Side-chain replacements in a minibinder modelled against an SMI1/KNR4 family protein

The binder covered a surface of helix, strand and loop residues on an SMI1/KNR4 family protein from the Rhizobium/Agrobacterium group, where aromatic and aliphatic side chains lay among polar and charged ones. All structures and binding outcomes were computed, and none was tested experimentally.

Target sequence: MNERLSSAIDYLREKPGFQEYPQFRWSTDDVREVEDVTGLRIPADLKEMFLESGGISLENQELYFRGRFPDGTDTVGEIQIMINDADQVIDFHRTLVVSEETPGRLDPKYIVFGTADGGNSFLMVDGTTDDGAIYFWPLAFDQIGEGDNAQGVAKVSDSLPEFIEGLRTIDEI

Starting binder, 63 residues: MYKHYLHEFKEDGETYLAIITALVDDEGEKTVVNVIVVDKKGEEVEPTEAHIERAKRVVRERR

The predicted pose of the binder on its target:
């Protein structure tokens, strides 16, 4: 794991309420299965975190992040799960991207790696590039079958380490 | 550890999405602790008893 990412995660480990679940750590087979099912590539920083950390959950820490929608409007999310397991990533893809009922609700380029706001909102990366930028999709902008959910996807950070470094408590936000 | 599951369904010709929260204990047992149902507009509707029972089945059938 690169030093910036490792240091960012170590900072989170020192906070009260940090929870890590080794049983949800990804294997290399999990990475391959997700990439095969989605047709995408997991960005390098995210892949390193999946393989080298357990499932990371922050639901008890009340940590927040800021994002910006394409129209320049700011939004705030409360992180819940930082690392979905591989089965959840595949399940989200099948439900939000491939769905026969609402195909393309989510742009097929996204990998939903985590959740926010009690599970109502999604943390994502673009699986067609290796830049590792972090995106946030609050479900309040979901219009099933309407096709323009891109306006409801906010950018949070340019990278995973920057995302983690940017997590704030209620007092700091 | 919480895990979130999604389940899309139709009811009376309208499409809904169930957002299911399950708590996974140290033994790997999953218990549904919350169910949110949203309509086509993304607005929450009150989950029925049938929606909750279906959510429990969905969680049992998935990993």
């Amino acid at each position: 794991m690169n030093e910036r990412l490792s240091s960012a995660i170590d900072y989170l480990r020192e906070k009260p309420g940090f929870q890590e679940y080794p049983q949800f750590r990804w294997s290399t087979d999990d990475v391959r299965e997700v990439e095969d099912v989605t047709g995408l590539r997991i960005p390098a920083d995210l892949k390193e975190m999946f393989l080298e950390s357990g499932g990371i959950s922050l639901e008890n820490q009340e940590l927040y992040f800021r994002g910006r929608f394409p129209d320049g409007t700011d939004t705030v999310g409360e992180i819940q799960i930082m690392i979905n397991d591989a089965d959840q990533v595949i399940d989200f893809h099948r439900t939000l991207v491939v769905s026969e009922e609402t195909p393309g609700r989510l742009d097929p380029k996204y990998i939903v790696f985590g959740t926010a706001d009690g599970g109502n909102s999604f943390l994502m990366v673009d699986g067609t590039t290796d830049d590792g930028a972090i995106y946030f999709w609050p479900l309040a902008f979901d219009q099933i079958g309407e096709g323009d959910n891109a306006q409801g996807v906010a950018k949070v950070s340019d990278s995973l380490p920057e995302f983690i470094e940017g997590l704030r408590t209620i007092d700091e936000i | 550890m919480y895990k979130h599951y999604l389940h899309e369904f139709k009811e009376d010709g309208e499409t809904y999405l169930a957002i299911i929260t399950a708590l996974v204990d140290d033994e790997g047992e999953k218990t549904v602790v919350n169910v949110i149902v949203v309509d086509k507009k993304g607005e929450e509707v009150e989950p029925t008893e049938a929606h909750i029972e279906r959510a429990k089945r969905v969680v049992r059938e998935r990993r």

Each variant was built on and compared with the incumbent, the best design so far. Replacements were always in the binder.

The pair p.Lys3Ala and p.Leu6His seemed to hurt predicted binding. Both lay in the first strand, where Lys3 had formed a salt bridge with target Asp85 and Leu6 had rested against target Phe92, Thr95, Leu96 and Phe122. Ala3 lost the bridge. His6 hydrogen-bonded to the target's Gly119 backbone, but left Thr95 and put a polar ring on a largely hydrophobic patch.

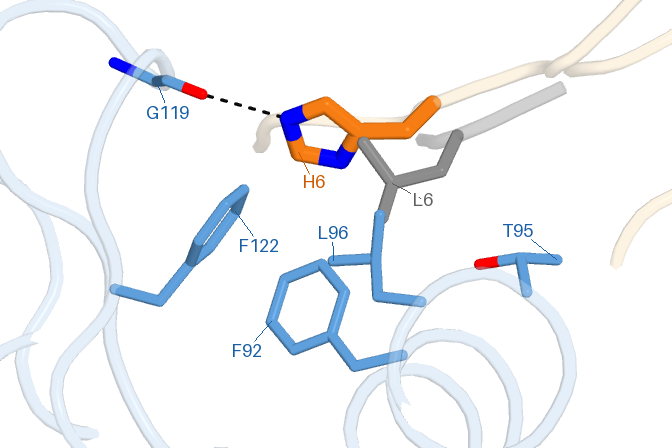
Binder p.Leu6His near target Phe92, Leu96 and Gly119, with the old side chain gray, the new one orange and target residues blue. Each close-up shows one of several predicted models, with close polar atoms joined by dashes; the text follows the consensus of the predictions, so the two can differ.

With p.Leu17Lys and p.Glu44Leu, predicted binding fell sharply, and no reliable pose emerged. Second-strand Leu17 had only grazed target Thr95, Arg105 and Leu139, and loop residue Glu44 had only grazed target Asn120. Repulsion between lysine and Arg105 was one possible cause.

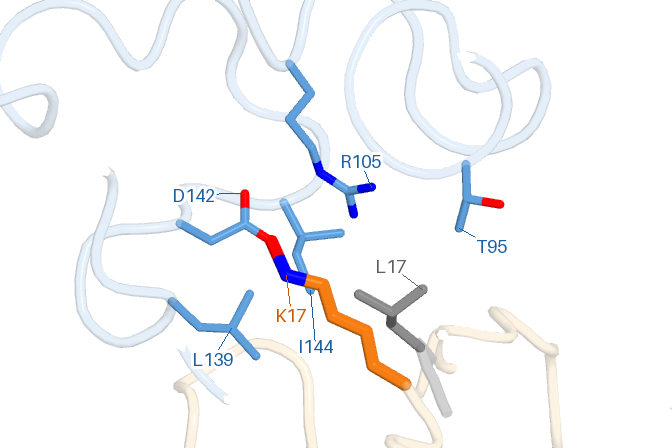
Binder p.Leu17Lys with target Thr95, Arg105 and Leu139.

The outcome of p.Lys3Leu and p.Leu6Ala was a predicted loss of binding. Leu3 touched target Gln88 but gave up Phe24 and the Asp85 salt bridge, while the short Ala6 no longer reached target Phe122. Either the missing charge or the smaller hydrophobic surface could have been responsible.

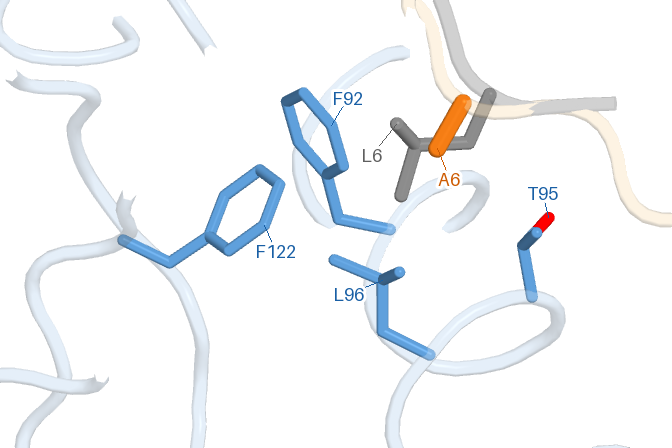
Binder p.Leu6Ala with target Phe92, Thr95, Leu96 and Phe122.

The loop replacements p.Gly42Asn and p.Glu43Arg seemed to help predicted binding. Gly42 had scarcely met target Asp142, whereas Asn42, whose amide can both donate and accept, hydrogen-bonded to target Arg105 and Asp142 and lay against Leu139. Binder Leu17 and the Asp39 backbone also engaged Arg105. Position 43 had no lasting contact before or after, which pointed to Asn42 without isolating it. Both replacements were carried forward in a new incumbent.

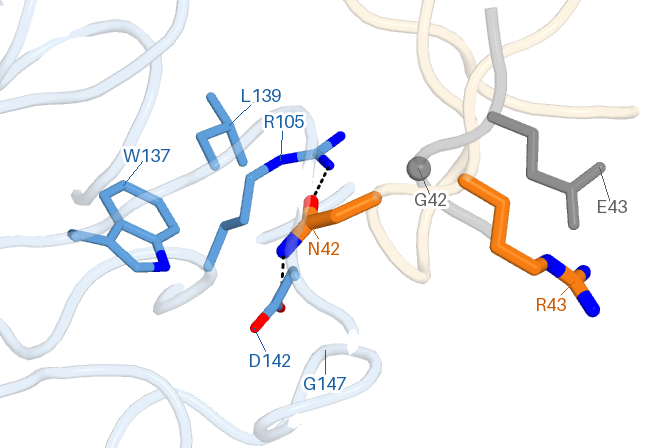
Binder p.Gly42Asn and p.Glu43Arg with target Arg105, Leu139 and Asp142.

With p.His4Trp and p.Leu17Phe, predicted binding was down against the incumbent. First-strand His4 had hydrogen-bonded to target Thr115. Trp4 lost that bond while spreading onto target Gln80, Ile81 and Gly118, and Phe17 reached target Ile144. The pose shifted and binder Asn42 lost its bond to Asp142, suggesting that the larger rings were poorly accommodated.

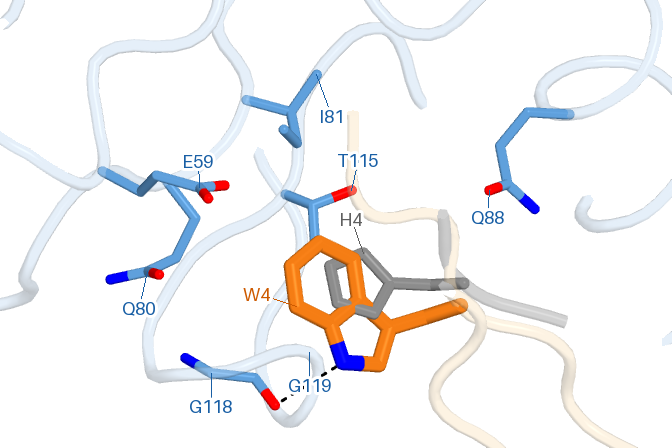
Binder p.His4Trp with target Gln80, Ile81, Thr115 and Gly118.

The outcome of p.Glu8Asp and p.Leu17Ile was weaker modelled binding. First-strand Glu8 had hydrogen-bonded to target Ser99 and Thr102 and formed a salt bridge with Arg105. Of these links, Asp8 kept only Ser99, probably because it was a methylene shorter. Ile17 stayed against Arg105 and added target Thr95.

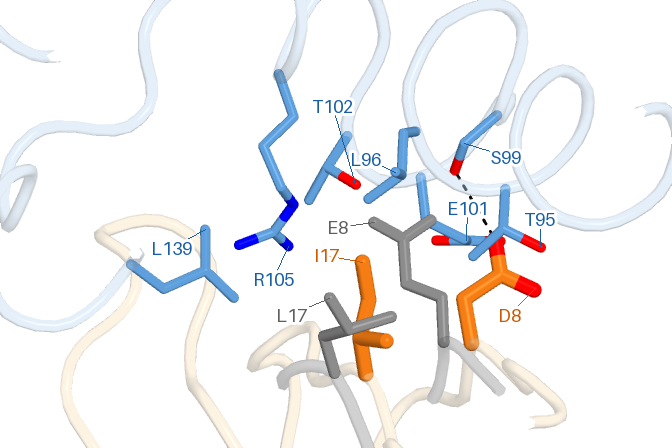
Binder p.Glu8Asp and p.Leu17Ile with target Ser99, Thr102 and Arg105.

The pair p.Leu17Met and p.Asn42Glu appeared to weaken binding in the model. Met17 left target Arg105 for Thr95 and Leu139. Glu42 lay against target Ala140 and lost the asparagine's bonds to Arg105 and Asp142, the latter an unlikely partner for another carboxylate.

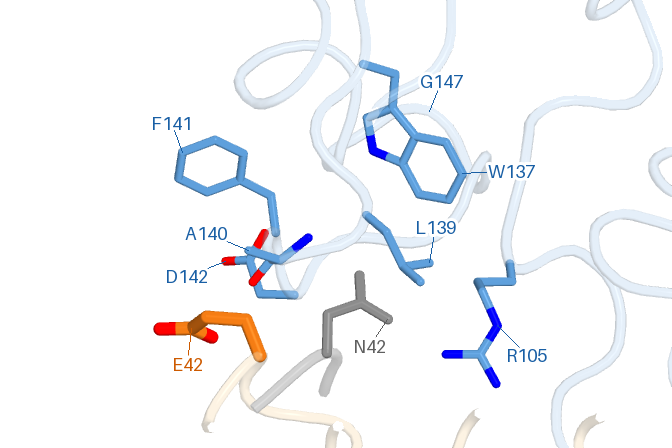
Binder p.Asn42Glu with target Arg105, Ala140 and Asp142.

With p.Leu6Gly and p.Lys10His, predicted binding was far below the incumbent's. Gly6 made a backbone hydrogen bond to target Asp91 but had no side chain to cover the hydrophobic patch, and glycine also tends to destabilize strands. Further along the strand, His10 lost the salt bridge between Lys10 and target Glu101.

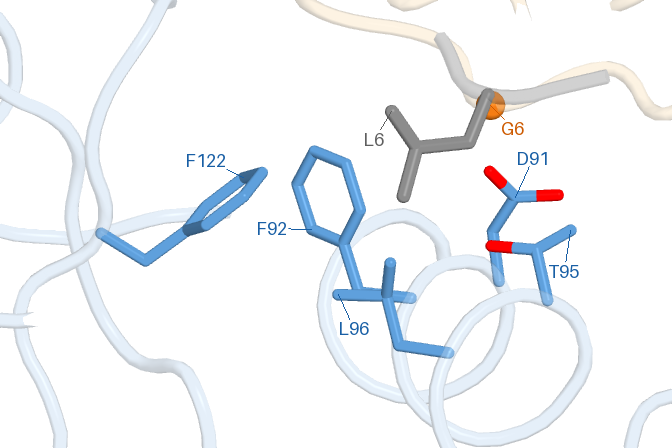
Binder p.Leu6Gly with target Asp91, Phe92, Leu96 and Phe122.

The outcome of p.Leu6Ile and p.Ile19Val was no real change in predicted binding, and the incumbent stayed. Ile6 still covered target Phe92, Thr95 and Leu96, though not Phe122. In the second strand, Val19 only brushed target Leu139, which Ile19 had rested on. Both lost contacts therefore seemed dispensable when the side chains stayed branched and hydrophobic.

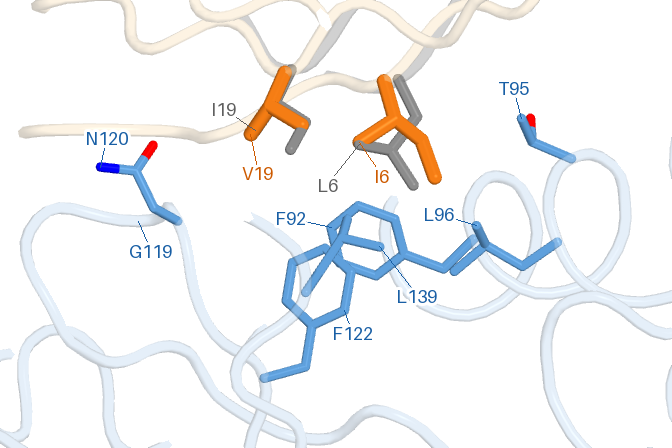
Binder p.Leu6Ile and p.Ile19Val with target Phe92, Leu96, Phe122 and Leu139.

The pair p.Met1Ser and p.Asp39Glu seemed to hurt modelled binding. N-terminal Met1 had lain across target Tyr21 and Phe24, but the small, polar serine reached only Tyr21. In the third strand, Glu39 retained the backbone bond to target Arg105, so the visible loss was the aromatic contact.

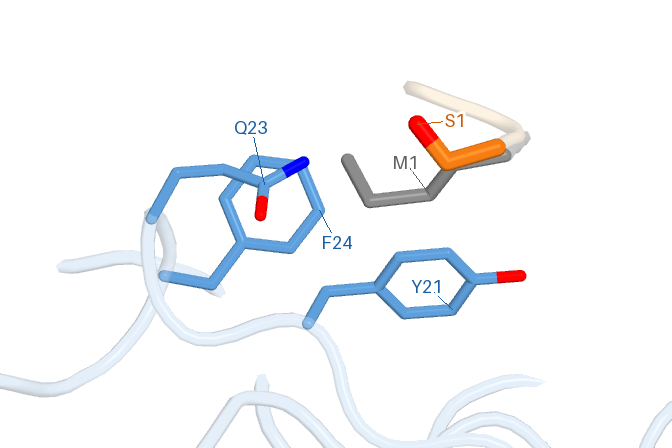
Binder p.Met1Ser with target Tyr21, Gln23 and Phe24.

With p.Asp39Met and p.Arg62Gln, predicted binding dropped. Met39 lost the backbone bond to target Arg105, and binder Asn42 lost its bond to target Asp142. The aspartate may have helped to position this segment. Near the C-terminus, Gln62 made only the marginal contact with target Asp91 that Arg62 had made in the incumbent.

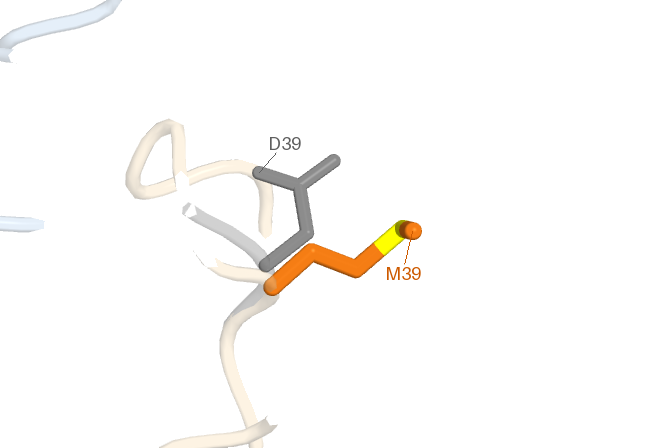
Binder p.Asp39Met, with no target residue near enough to be drawn.

The outcome of p.Leu6Lys and p.Thr15Ser was a loss of computed binding. Lys6 left target Phe92, Thr95 and Leu96 to pair with Asp142, and second-strand Ser15 left target Glu101. The pose shifted, also pulling binder Glu8 and Lys10 off Glu101. The new salt bridge apparently did not compensate for these losses.

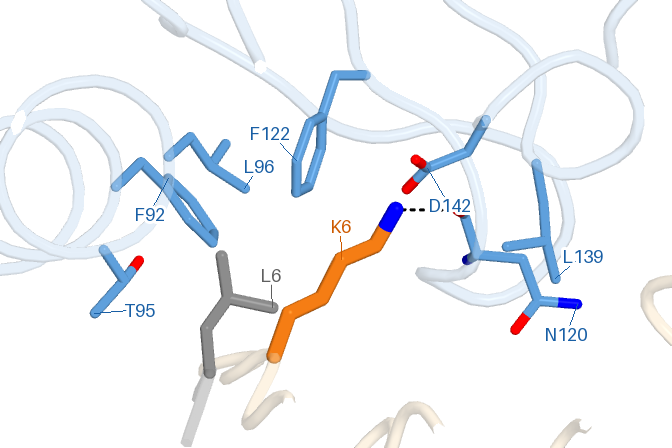
Binder p.Leu6Lys with target Phe92, Leu96, Asn120 and Asp142.

The pair p.Met1Val and p.Asn42Ile appeared to reduce predicted binding. Val1 kept both target aromatics. Ile42 sat against target Arg105, Leu139 and Asp142, but its hydrocarbon side chain could not replace the amide's hydrogen bonds, the likelier source of the loss.

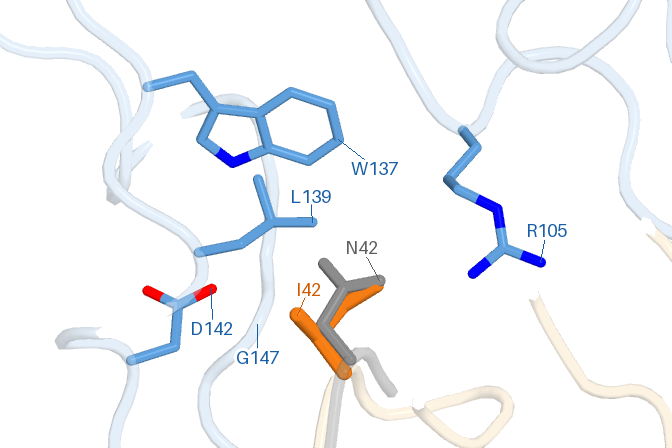
Binder p.Asn42Ile with target Arg105, Leu139 and Asp142.

With p.His4Asn and p.Arg62Lys, predicted binding was up against the incumbent. Asn4 preserved the hydrogen bond to target Thr115 and the backbone bond to Gln88, and its compact amide added a bond to Gln80. Lys62 turned the marginal contact with target Asp91 into a salt bridge. Either could have produced the gain, and both passed into the new incumbent.

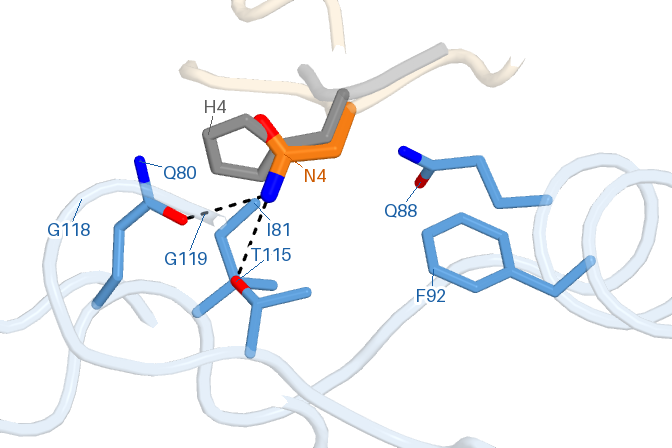
Binder p.His4Asn with target Gln80, Gln88 and Thr115.

The outcome of p.Thr15Val and p.Lys40Ala was essentially unchanged predicted binding, and neither was kept. Val15, shaped much like threonine, stayed on target Glu101 and added Thr102. Loop position 40 merely skimmed target Thr102 and Arg105 with either side chain, suggesting that it contributed little.

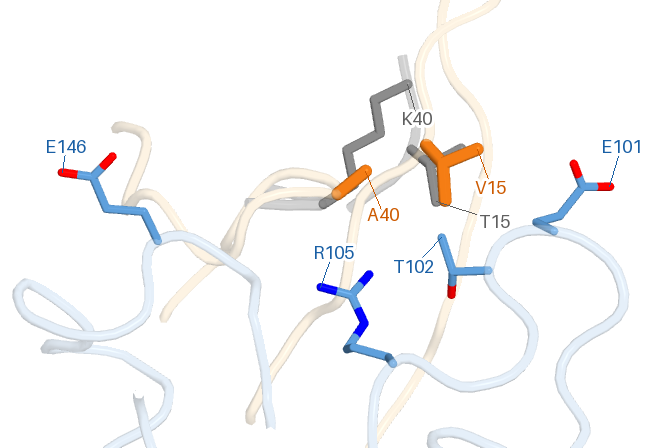
Binder p.Thr15Val and p.Lys40Ala with target Glu101, Thr102 and Arg105.

The pair p.Leu17Arg and p.Arg63Val seemed to hurt predicted binding severely. Arg17 formed a salt bridge with target Asp142 but brought positive charge close to Arg105, where leucine had rested. C-terminal Val63 lost the arginine's salt bridge with target Asp87. The pose shifted, taking binder Leu6 off target Phe92 and Thr95 and placing binder Glu8 near the like-charged Asp142.

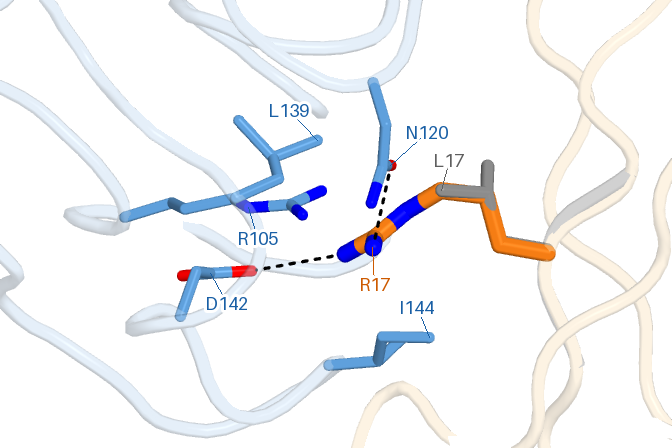
Binder p.Leu17Arg with target Arg105, Asn120 and Asp142, the old binder superimposed on the new pose.

The best design overall carried p.His4Asn, p.Gly42Asn, p.Glu43Arg and p.Arg62Lys. It had a confidently modelled interface and was predicted to bind far better than the starting design.

Final binder sequence: MYKNYLHEFKEDGETYLAIITALVDDEGEKTVVNVIVVDKKNREVEPTEAHIERAKRVVREKR

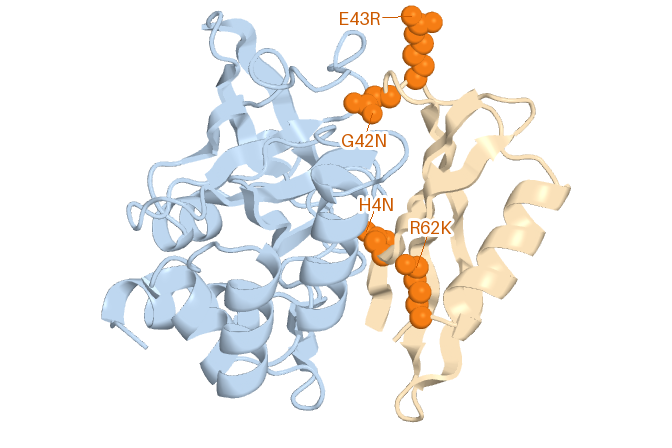
The final complex, with the target pale blue, the binder pale orange and side chains that differ from the start as orange spheres.

Because replacements came in pairs, single-position preferences remained inferences. The predictions favored a first strand with a hydrophobic residue at position 1 over target Tyr21 and Phe24, a compact amide at 4 beside Gln80 and Thr115, and leucine or isoleucine at 6 on Phe92, Thr95 and Leu96. They also favored complementary charges: binder Lys3, Glu8, Lys10, Lys62 and Arg63 faced target Asp85, Arg105, Glu101, Asp91 and Asp87, respectively. Around target Arg105, they favored binder Leu17, Asp39 and Asn42, which kept its Arg105 bond in the final model, though not its Asp142 bond.

The predictions disfavored variants with small or polar residues at binder position 6, tryptophan at 4, a shorter acid at 8, or glutamate or isoleucine at 42. Every variant that changed Leu17 fared worse, most markedly those placing a positive charge there, near the target's Arg105.